The target is the zinc import ATP-binding protein ZnuC from Pseudomonadota.

Target sequence: MTARITARIPDRFPTAEILIEAESLSVTRRGKKILSNAGVRVRAGEIVTLIGPNGAGKTTVVRIVLGLMKPDRGEVFRRPGLVVGYMPQRLHIDPTLPLTVGRFLTLGAKRGRPRTLDRTNRVLEEVGSGTIMDTPLEAVSGGEFQRVLLARALLRDPDLLVLDEPSQGIDVTGQADLFGLISRIRDQRGCGVLMVSHDLHLVMAQTDEVICLNHHVCCAGHPETVANDPSYIELFGKQVADSLAVYHHHHDHAHDADGRMVPLDGPTGDFPGEEDERASRG

Starting binder sequence: SQLEKLKKLLQKVADEHPDNKGVKEAAKIIERIIKKVKDDDDDDDDDDDDDDDKEEVKKELQKILRALFKAVDDEDDEEIDQVMEFALSILMML

The predicted pose of the binder on its target:
Amino acid sequence: MTARITARIPDRFPTAEILIEAESLSVTRRGKKILSNAGVRVRAGEIVTLIGPNGAGKTTVVRIVLGLMKPDRGEVFRRPGLVVGYMPQRLHIDPTLPLTVGRFLTLGAKRGRPRTLDRTNRVLEEVGSGTIMDTPLEAVSGGEFQRVLLARALLRDPDLLVLDEPSQGIDVTGQADLFGLISRIRDQRGCGVLMVSHDLHLVMAQTDEVICLNHHVCCAGHPETVANDPSYIELFGKQVADSLAVYHHHHDHAHDADGRMVPLDGPTGDFPGEEDERASRG
Amino acid sequence: SQLEKLKKLLQKVADEHPDNKGVKEAAKIIERIIKKVKDDDDDDDDDDDDDDDKEEVKKELQKILRALFKAVDDEDDEEIDQVMEFALSILMML
């Protein structure tokens, strides 16, 4: 058999503890290969971002990591005693339920105890939402709701955060703030983070490793390396082209005026430190 | 499965609170969810139908949450509240 897929994923923190490692994952549903030899590794203190187009198998990887699904083939290692905090992509709560933010965050806890309230307040302050404890859950904004979901994940005191499209439904400024917050939480708590996103540019400054998924691992590495990888550019160039058709009706985003950013010739170019060098080839 | 664990928890609470209509309602709903999931496992795993099936399970889980909120209002019970949190955690994982 060939080498392990996770051995092909760069390992920038080799002395940090492995929290989860999924190897050679294969999943077939109704004759369609959802995953084919996919893999992921997250160490303590590491932010790993899984990117890929819709339908690429990202949700399936997350479900396997969470233990909600078994792969048809492959191995999953979870550190014994691993505590996972999960933030879903979408959550709809019946708005007629009499839930405040505080009530939502303390479900299953000893309500009214000073320790429970103090802990909940500390976590809400940690996510930058320290004033909404008594706010009805249906009255918070989309960005506040995402921070409440993050707070709920953090209340588990997790070793690993799994964040599924955490910036969805938030404006660009709020997205940057959220990713900066996630990075600070990782620094302060030392937890690992597995994040799912469809857009590398949104997560580029805050993630340590990127895994590009299209049913299999297309490429992996530091964000700048992946952004210049031919496999990434080919895959997301098609997705960008589809988006640009929409942009031509609303915005003039990128063009080739003098002194402006231009595409590099050949397979790829380096994203930071602009120069003639091509991205690593697969 | 997590749904089977929820069923066991709801059955335990229903046995401990035999006159609580909210708990009885939740226990009936979880039985219906589990039967539907088992029937889908015996059928094809169509990707198109997976989204519809998951949305229906989410809707039923929200009915469980509503029933348990009514149950907690009638009997402020820590164990019912803990089952409600577990149901929410399943909803979030779907």

All structures and effects on binding are computed predictions, not measurements.

## Candidate 1

R66H+E78R+M84F+L94K ranks far worse than the starting design, which remains the baseline. No reliable pose emerges. In the baseline, binder R66 forms a salt bridge with target D94 and packs against L97, while binder E78 touches target K110. Histidine probably weakens that bridge and R78 may repel the lysine, but neither effect is isolated.

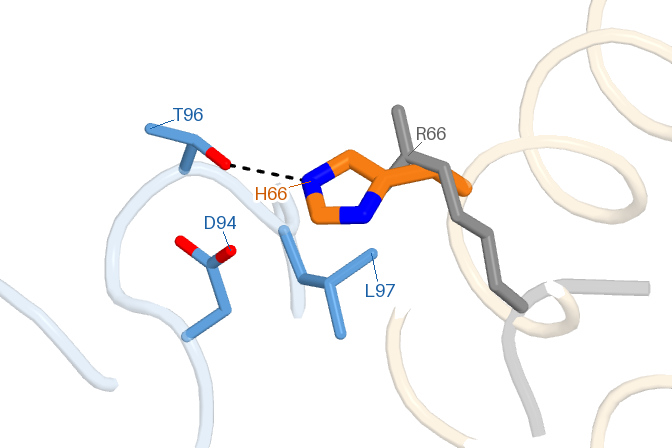
R66H near target D94, T96 and L97, with the old side chain gray, the new one orange and target residues blue. Only one of the repeated predictions is pictured each time, with dashes for its possible hydrogen bonds; the text goes by what most predictions agree on, which may be fewer bonds.

## Candidate 2

E55V+E85R+L88G+L94E is far inferior by the score, and the model cannot place it with confidence. Binder E85 pairs with target R152 and R156 in the baseline, so arginine would turn attraction into repulsion. L88G removes the side chain resting on target F104 and may destabilize its own helix.

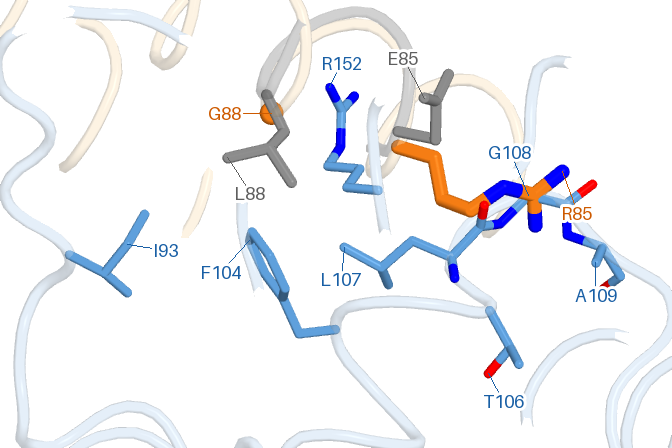
E85R+L88G laid onto the baseline pose, near target F104, L107 and R152.

## Candidate 3

L88I is predicted to strengthen binding and becomes the baseline. Both side chains pack against target F104, while binder L91 loses its contact with target L91. The branched isoleucine may fit better, although the contacts do not explain the gain.

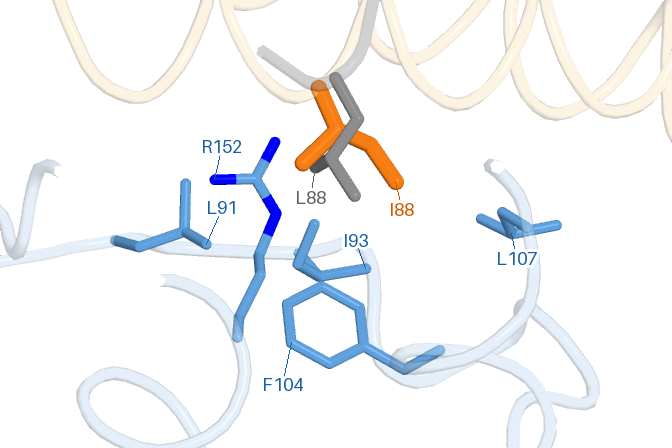
L88I near target L91, I93, F104 and L107.

## Candidate 4

D47E+K58R+Q62N+E85D ranks better, and all four replacements are carried forward. Binder R58 packs against target H92, where lysine had no stable contact. N62 preserves hydrogen bonds to the backbone of target H92 and D94. D85 keeps the salt bridge with target R152 and adds a backbone hydrogen bond, and binder S89 now bonds to that arginine too. Position 47 makes no lasting contact. The shorter polar side chains may allow a closer fit, but credit cannot be divided.

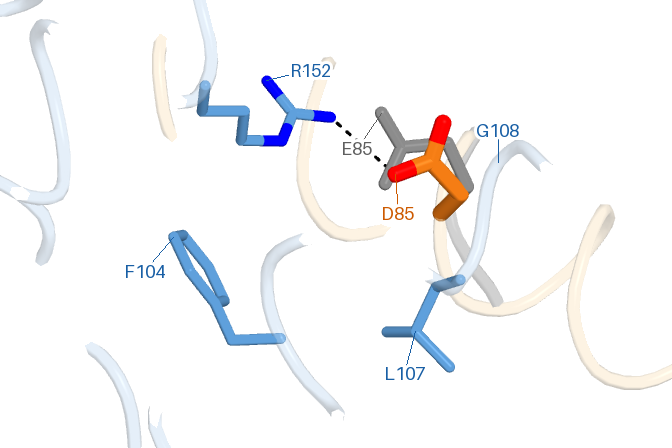
E85D near target F104, L107, G108 and R152.

## Candidate 5

K54E+E78D+L91M+M92W is predicted to weaken binding. Binder W92 extends the methionine's contacts to target F104 and L149, but M91 loses target L91. E54 removes a like charge near target R63 yet hardly reaches it, and D78 only grazes target K110. The lost packing may outweigh what the larger ring adds.

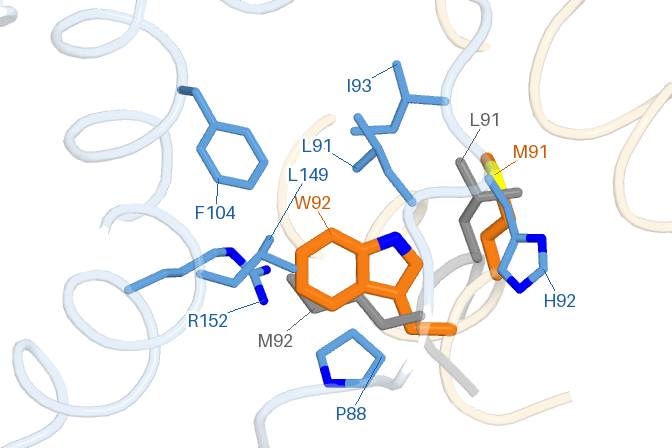
M92W+L91M near target P88, L91, H92, I93, F104 and L149.

## Candidate 6

Q2N+F69L is superior by the score and becomes the baseline. Binder position 69 stays on target P98 and L99 and trades R103 for L97, while N2 largely withdraws from target L68. Leucine plausibly suits this nonpolar loop, though its effect is not separated from Q2N.

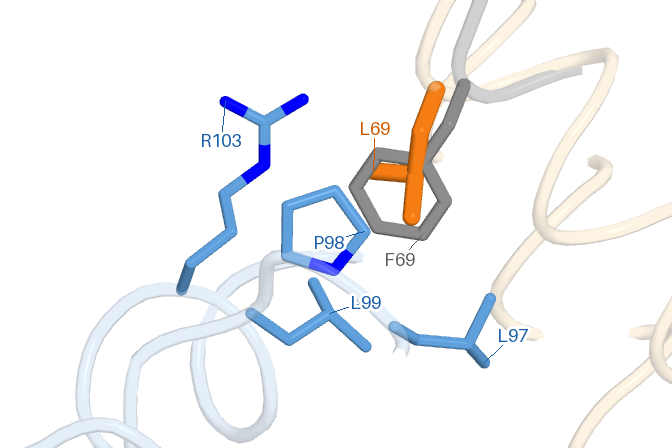
F69L near target L97, P98, L99 and R103.

## Candidate 7

D39E+S89R ranks about level with the baseline and is not kept. Binder position 39 has no stable contact in either form. R89 gives up the serine's hydrogen bond to target R152 and brings positive charge near R156, with no evident penalty.

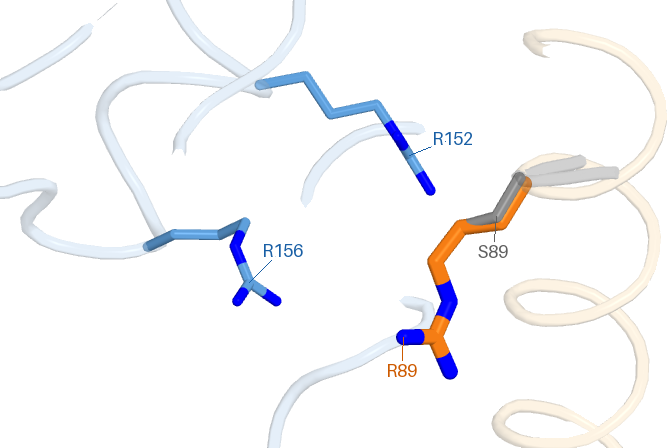
S89R near target R152 and R156.

## Candidate 8

D42A+R58Y+L69D+D81I ranks far worse, and the pose shifts. Binder D69 exchanges packing on target L97, P98 and L99 for salt bridges with R103 and R111, which binder position 81 gives up on becoming isoleucine. Y58 still lies against target H92, and A42 loses only a marginal contact. The relocated charge apparently cannot make up for the lost nonpolar packing.

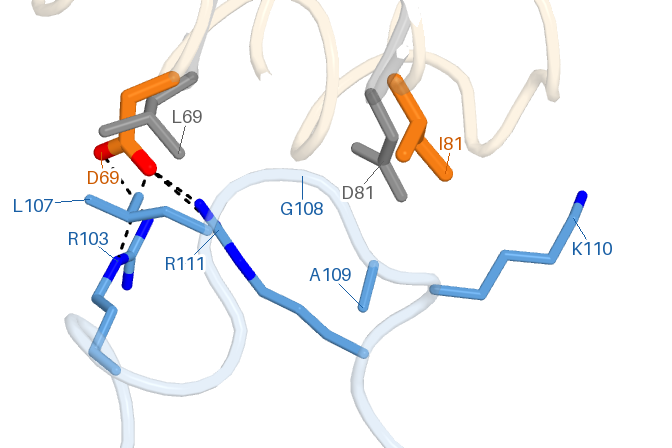
D81I+L69D with the old binder laid onto the new pose, near target R103, L107 and R111.

## Candidate 9

D81M+M84I+L91M+M92F is inferior by the score. Binder M81 and I84 both keep contact with target L107, but the aspartate's salt bridges to R103 and R111 disappear. F92 reaches target F104 and L149, while M91 retains only H92. As in candidate 5, an aromatic at 92 comes with reduced packing at 91, so the ring alone cannot be blamed.

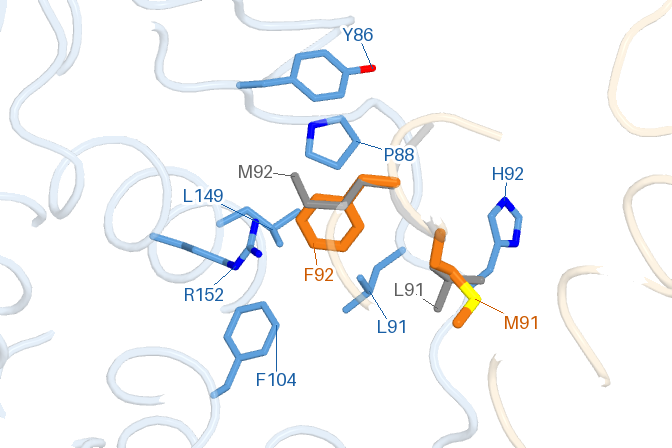
M92F+L91M near target Y86, P88, L91, H92, F104 and L149.

## Candidate 10

Predicted binding weakens with D81I+M93I. Binder I93 preserves the methionine's packing on target L68 and its backbone hydrogen bond to R63. I81 still touches target L107 but cannot pair with R103 or R111. That loss is the likelier cause, even though binder D73 picks up R103.

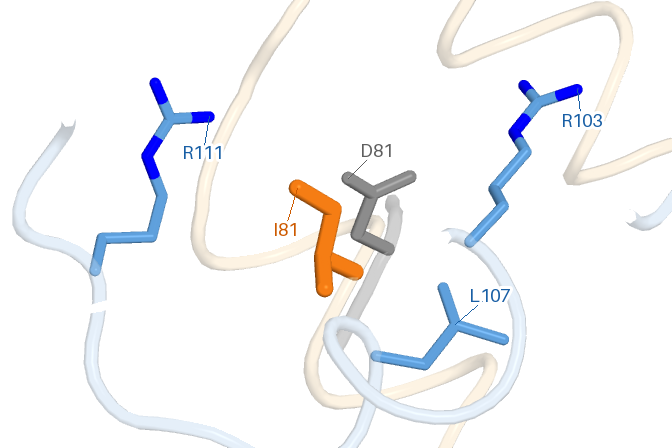
D81I near target R103, L107 and R111.

## Candidate 11

S89R+M92E leaves the ranking essentially unchanged, and the baseline stays. Binder E92 gains a salt bridge with target R152 but loses packing on target L91. R89 again forfeits the serine's hydrogen bond and sits near target R156. These gains and losses may cancel.

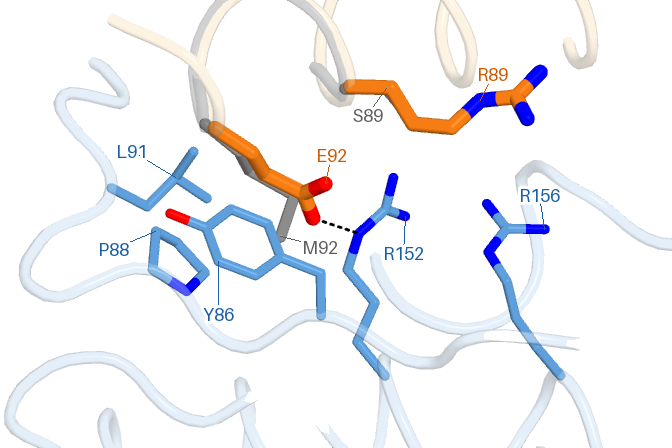
M92E+S89R near target Y86, P88, L91, R152 and R156.

## Candidate 12

M92E alone is comparable to the baseline by the score and is not adopted. The glutamate keeps the methionine's contacts with target Y86, P88 and L91 and adds a salt bridge to R152. The cost of partly burying a charge may offset the new pairing.

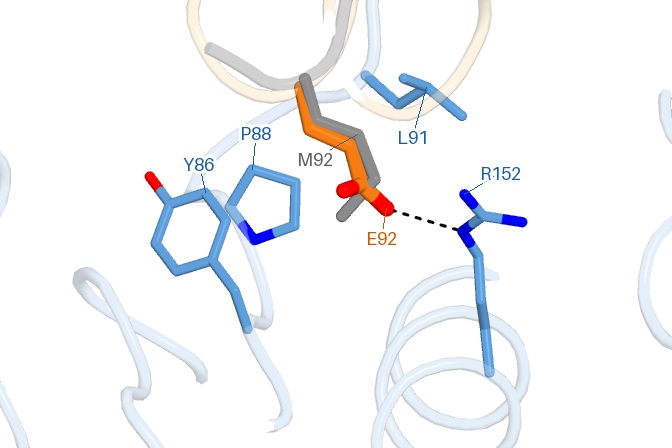
M92E near target Y86, P88, L91 and R152.

## Candidate 13

D48E has no appreciable effect on predicted binding. Neither side chain at this binder loop position holds a contact with the target. Nearby binder D45 gains packing against target R30, without evident benefit.

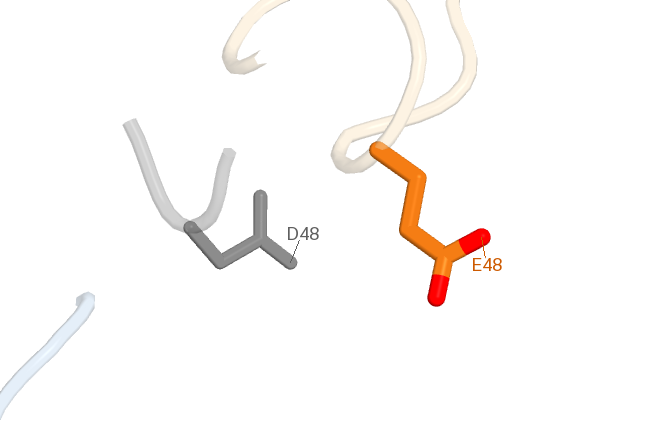
D48E with the old binder laid onto the new pose and no target residue close enough to draw.

## Candidate 14

S89R alone ranks about the same as the baseline. The arginine lies near target R152 and R156, and both S89's hydrogen bond and binder D85's backbone bond to R152 are lost. These bonds therefore seem dispensable, and the flexible side chain may escape much of the repulsion.

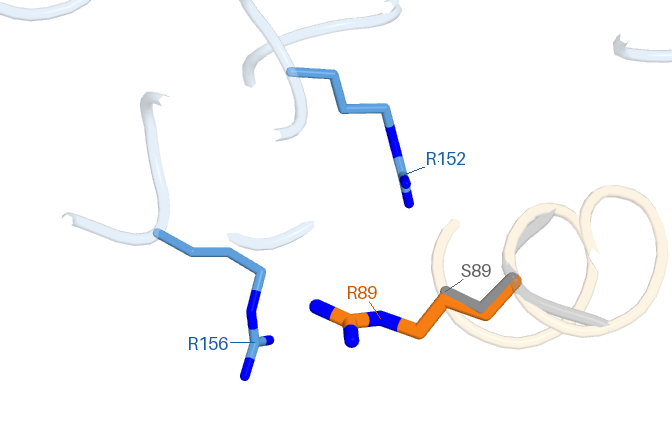
S89R near target R152 and R156.

## Candidate 15

N62M+I88Q is predicted to weaken binding sharply, leaving no dependable pose. Methionine cannot reproduce the hydrogen bonds from binder N62 to the backbone of target H92 and D94. Glutamine puts a polar amide where binder I88 meets target F104. Either mismatch could account for the result.

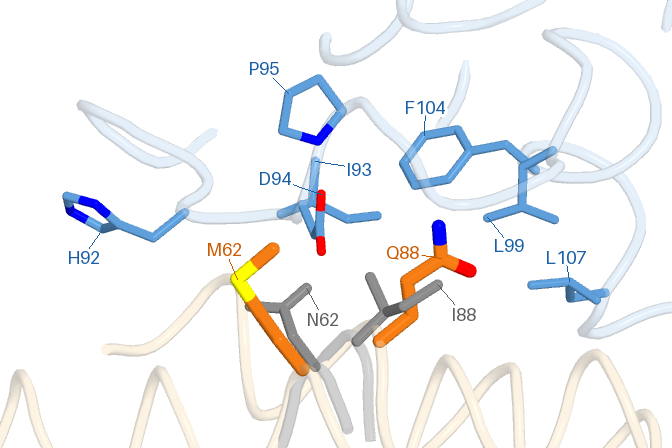
N62M+I88Q laid onto the baseline pose, near target H92, I93, D94 and F104.

## Candidate 16

With E16K, the ranking barely moves. This position in the binder's first helix has no stable target contact before or after, which probably explains why charge reversal is tolerated.

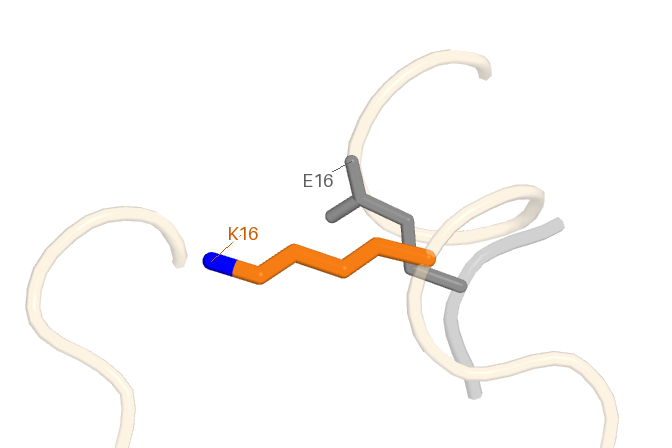
E16K, with no target residue close enough to draw.

## Candidate 17

D48E+D76E is neither superior nor inferior by the score. Binder E48 remains out of steady contact, and E76 only brushes target R111, with which the aspartate formed a salt bridge. Binder L91 also loses its packing on target L91, H92 and I93, so neither interaction appears essential.

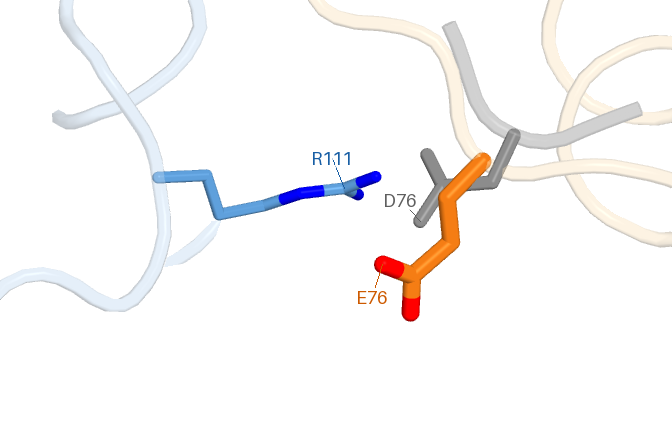
D76E near target R111.

## Overall best design

The best design is candidate 6, which carries Q2N+D47E+K58R+Q62N+F69L+E85D+L88I. It ranks far better than the start, and its interface is predicted with confidence.

Final binder sequence: SNLEKLKKLLQKVADEHPDNKGVKEAAKIIERIIKKVKDDDDDDDDEDDDDDDKEEVRKELNKILRALLKAVDDEDDEEIDQVMDFAISILMML

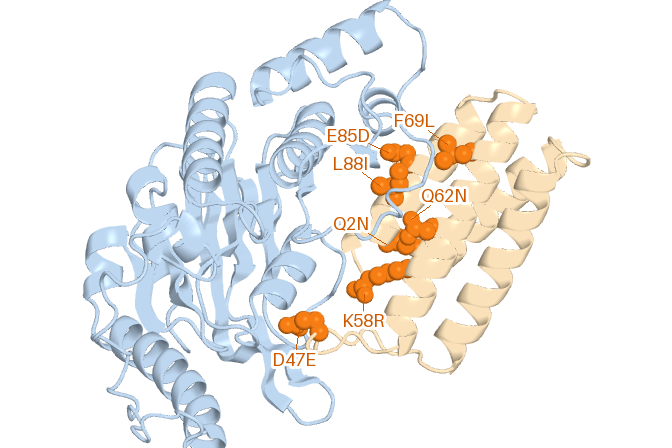
The final complex, with the target pale blue, the binder pale orange and side chains that differ from the start as orange spheres.

## What the target wants

The predictions favor a binder whose third and fourth helices combine nonpolar packing with well-placed acids. Isoleucine at binder position 88 against target F104 is the only improvement isolated by a single replacement. Leucine at 69 suits the target's L97, P98 and L99, and the binder's M84, L91, M92 and M93 extend the nonpolar face.

Among polar contacts, the predictions favor an amide at binder position 62 for the backbone of target H92 and D94, with binder R58 against target H92 and binder R66 paired with target D94. They also favor acids at binder positions 81, facing target R103 and R111, and 85, facing target R152 and R156.

Candidates rank worse when they remove the acid at 81 or 85, put glycine or glutamine at 88, charge position 69, replace the amide at 62 with methionine, or combine L91M with an aromatic at 92. All these warnings rest on combined replacements. Binder positions 16, 39, 48, 76 and 89 tolerate the changes tried, as does 92 with glutamate, and extra contacts alone do not ensure stronger predicted binding.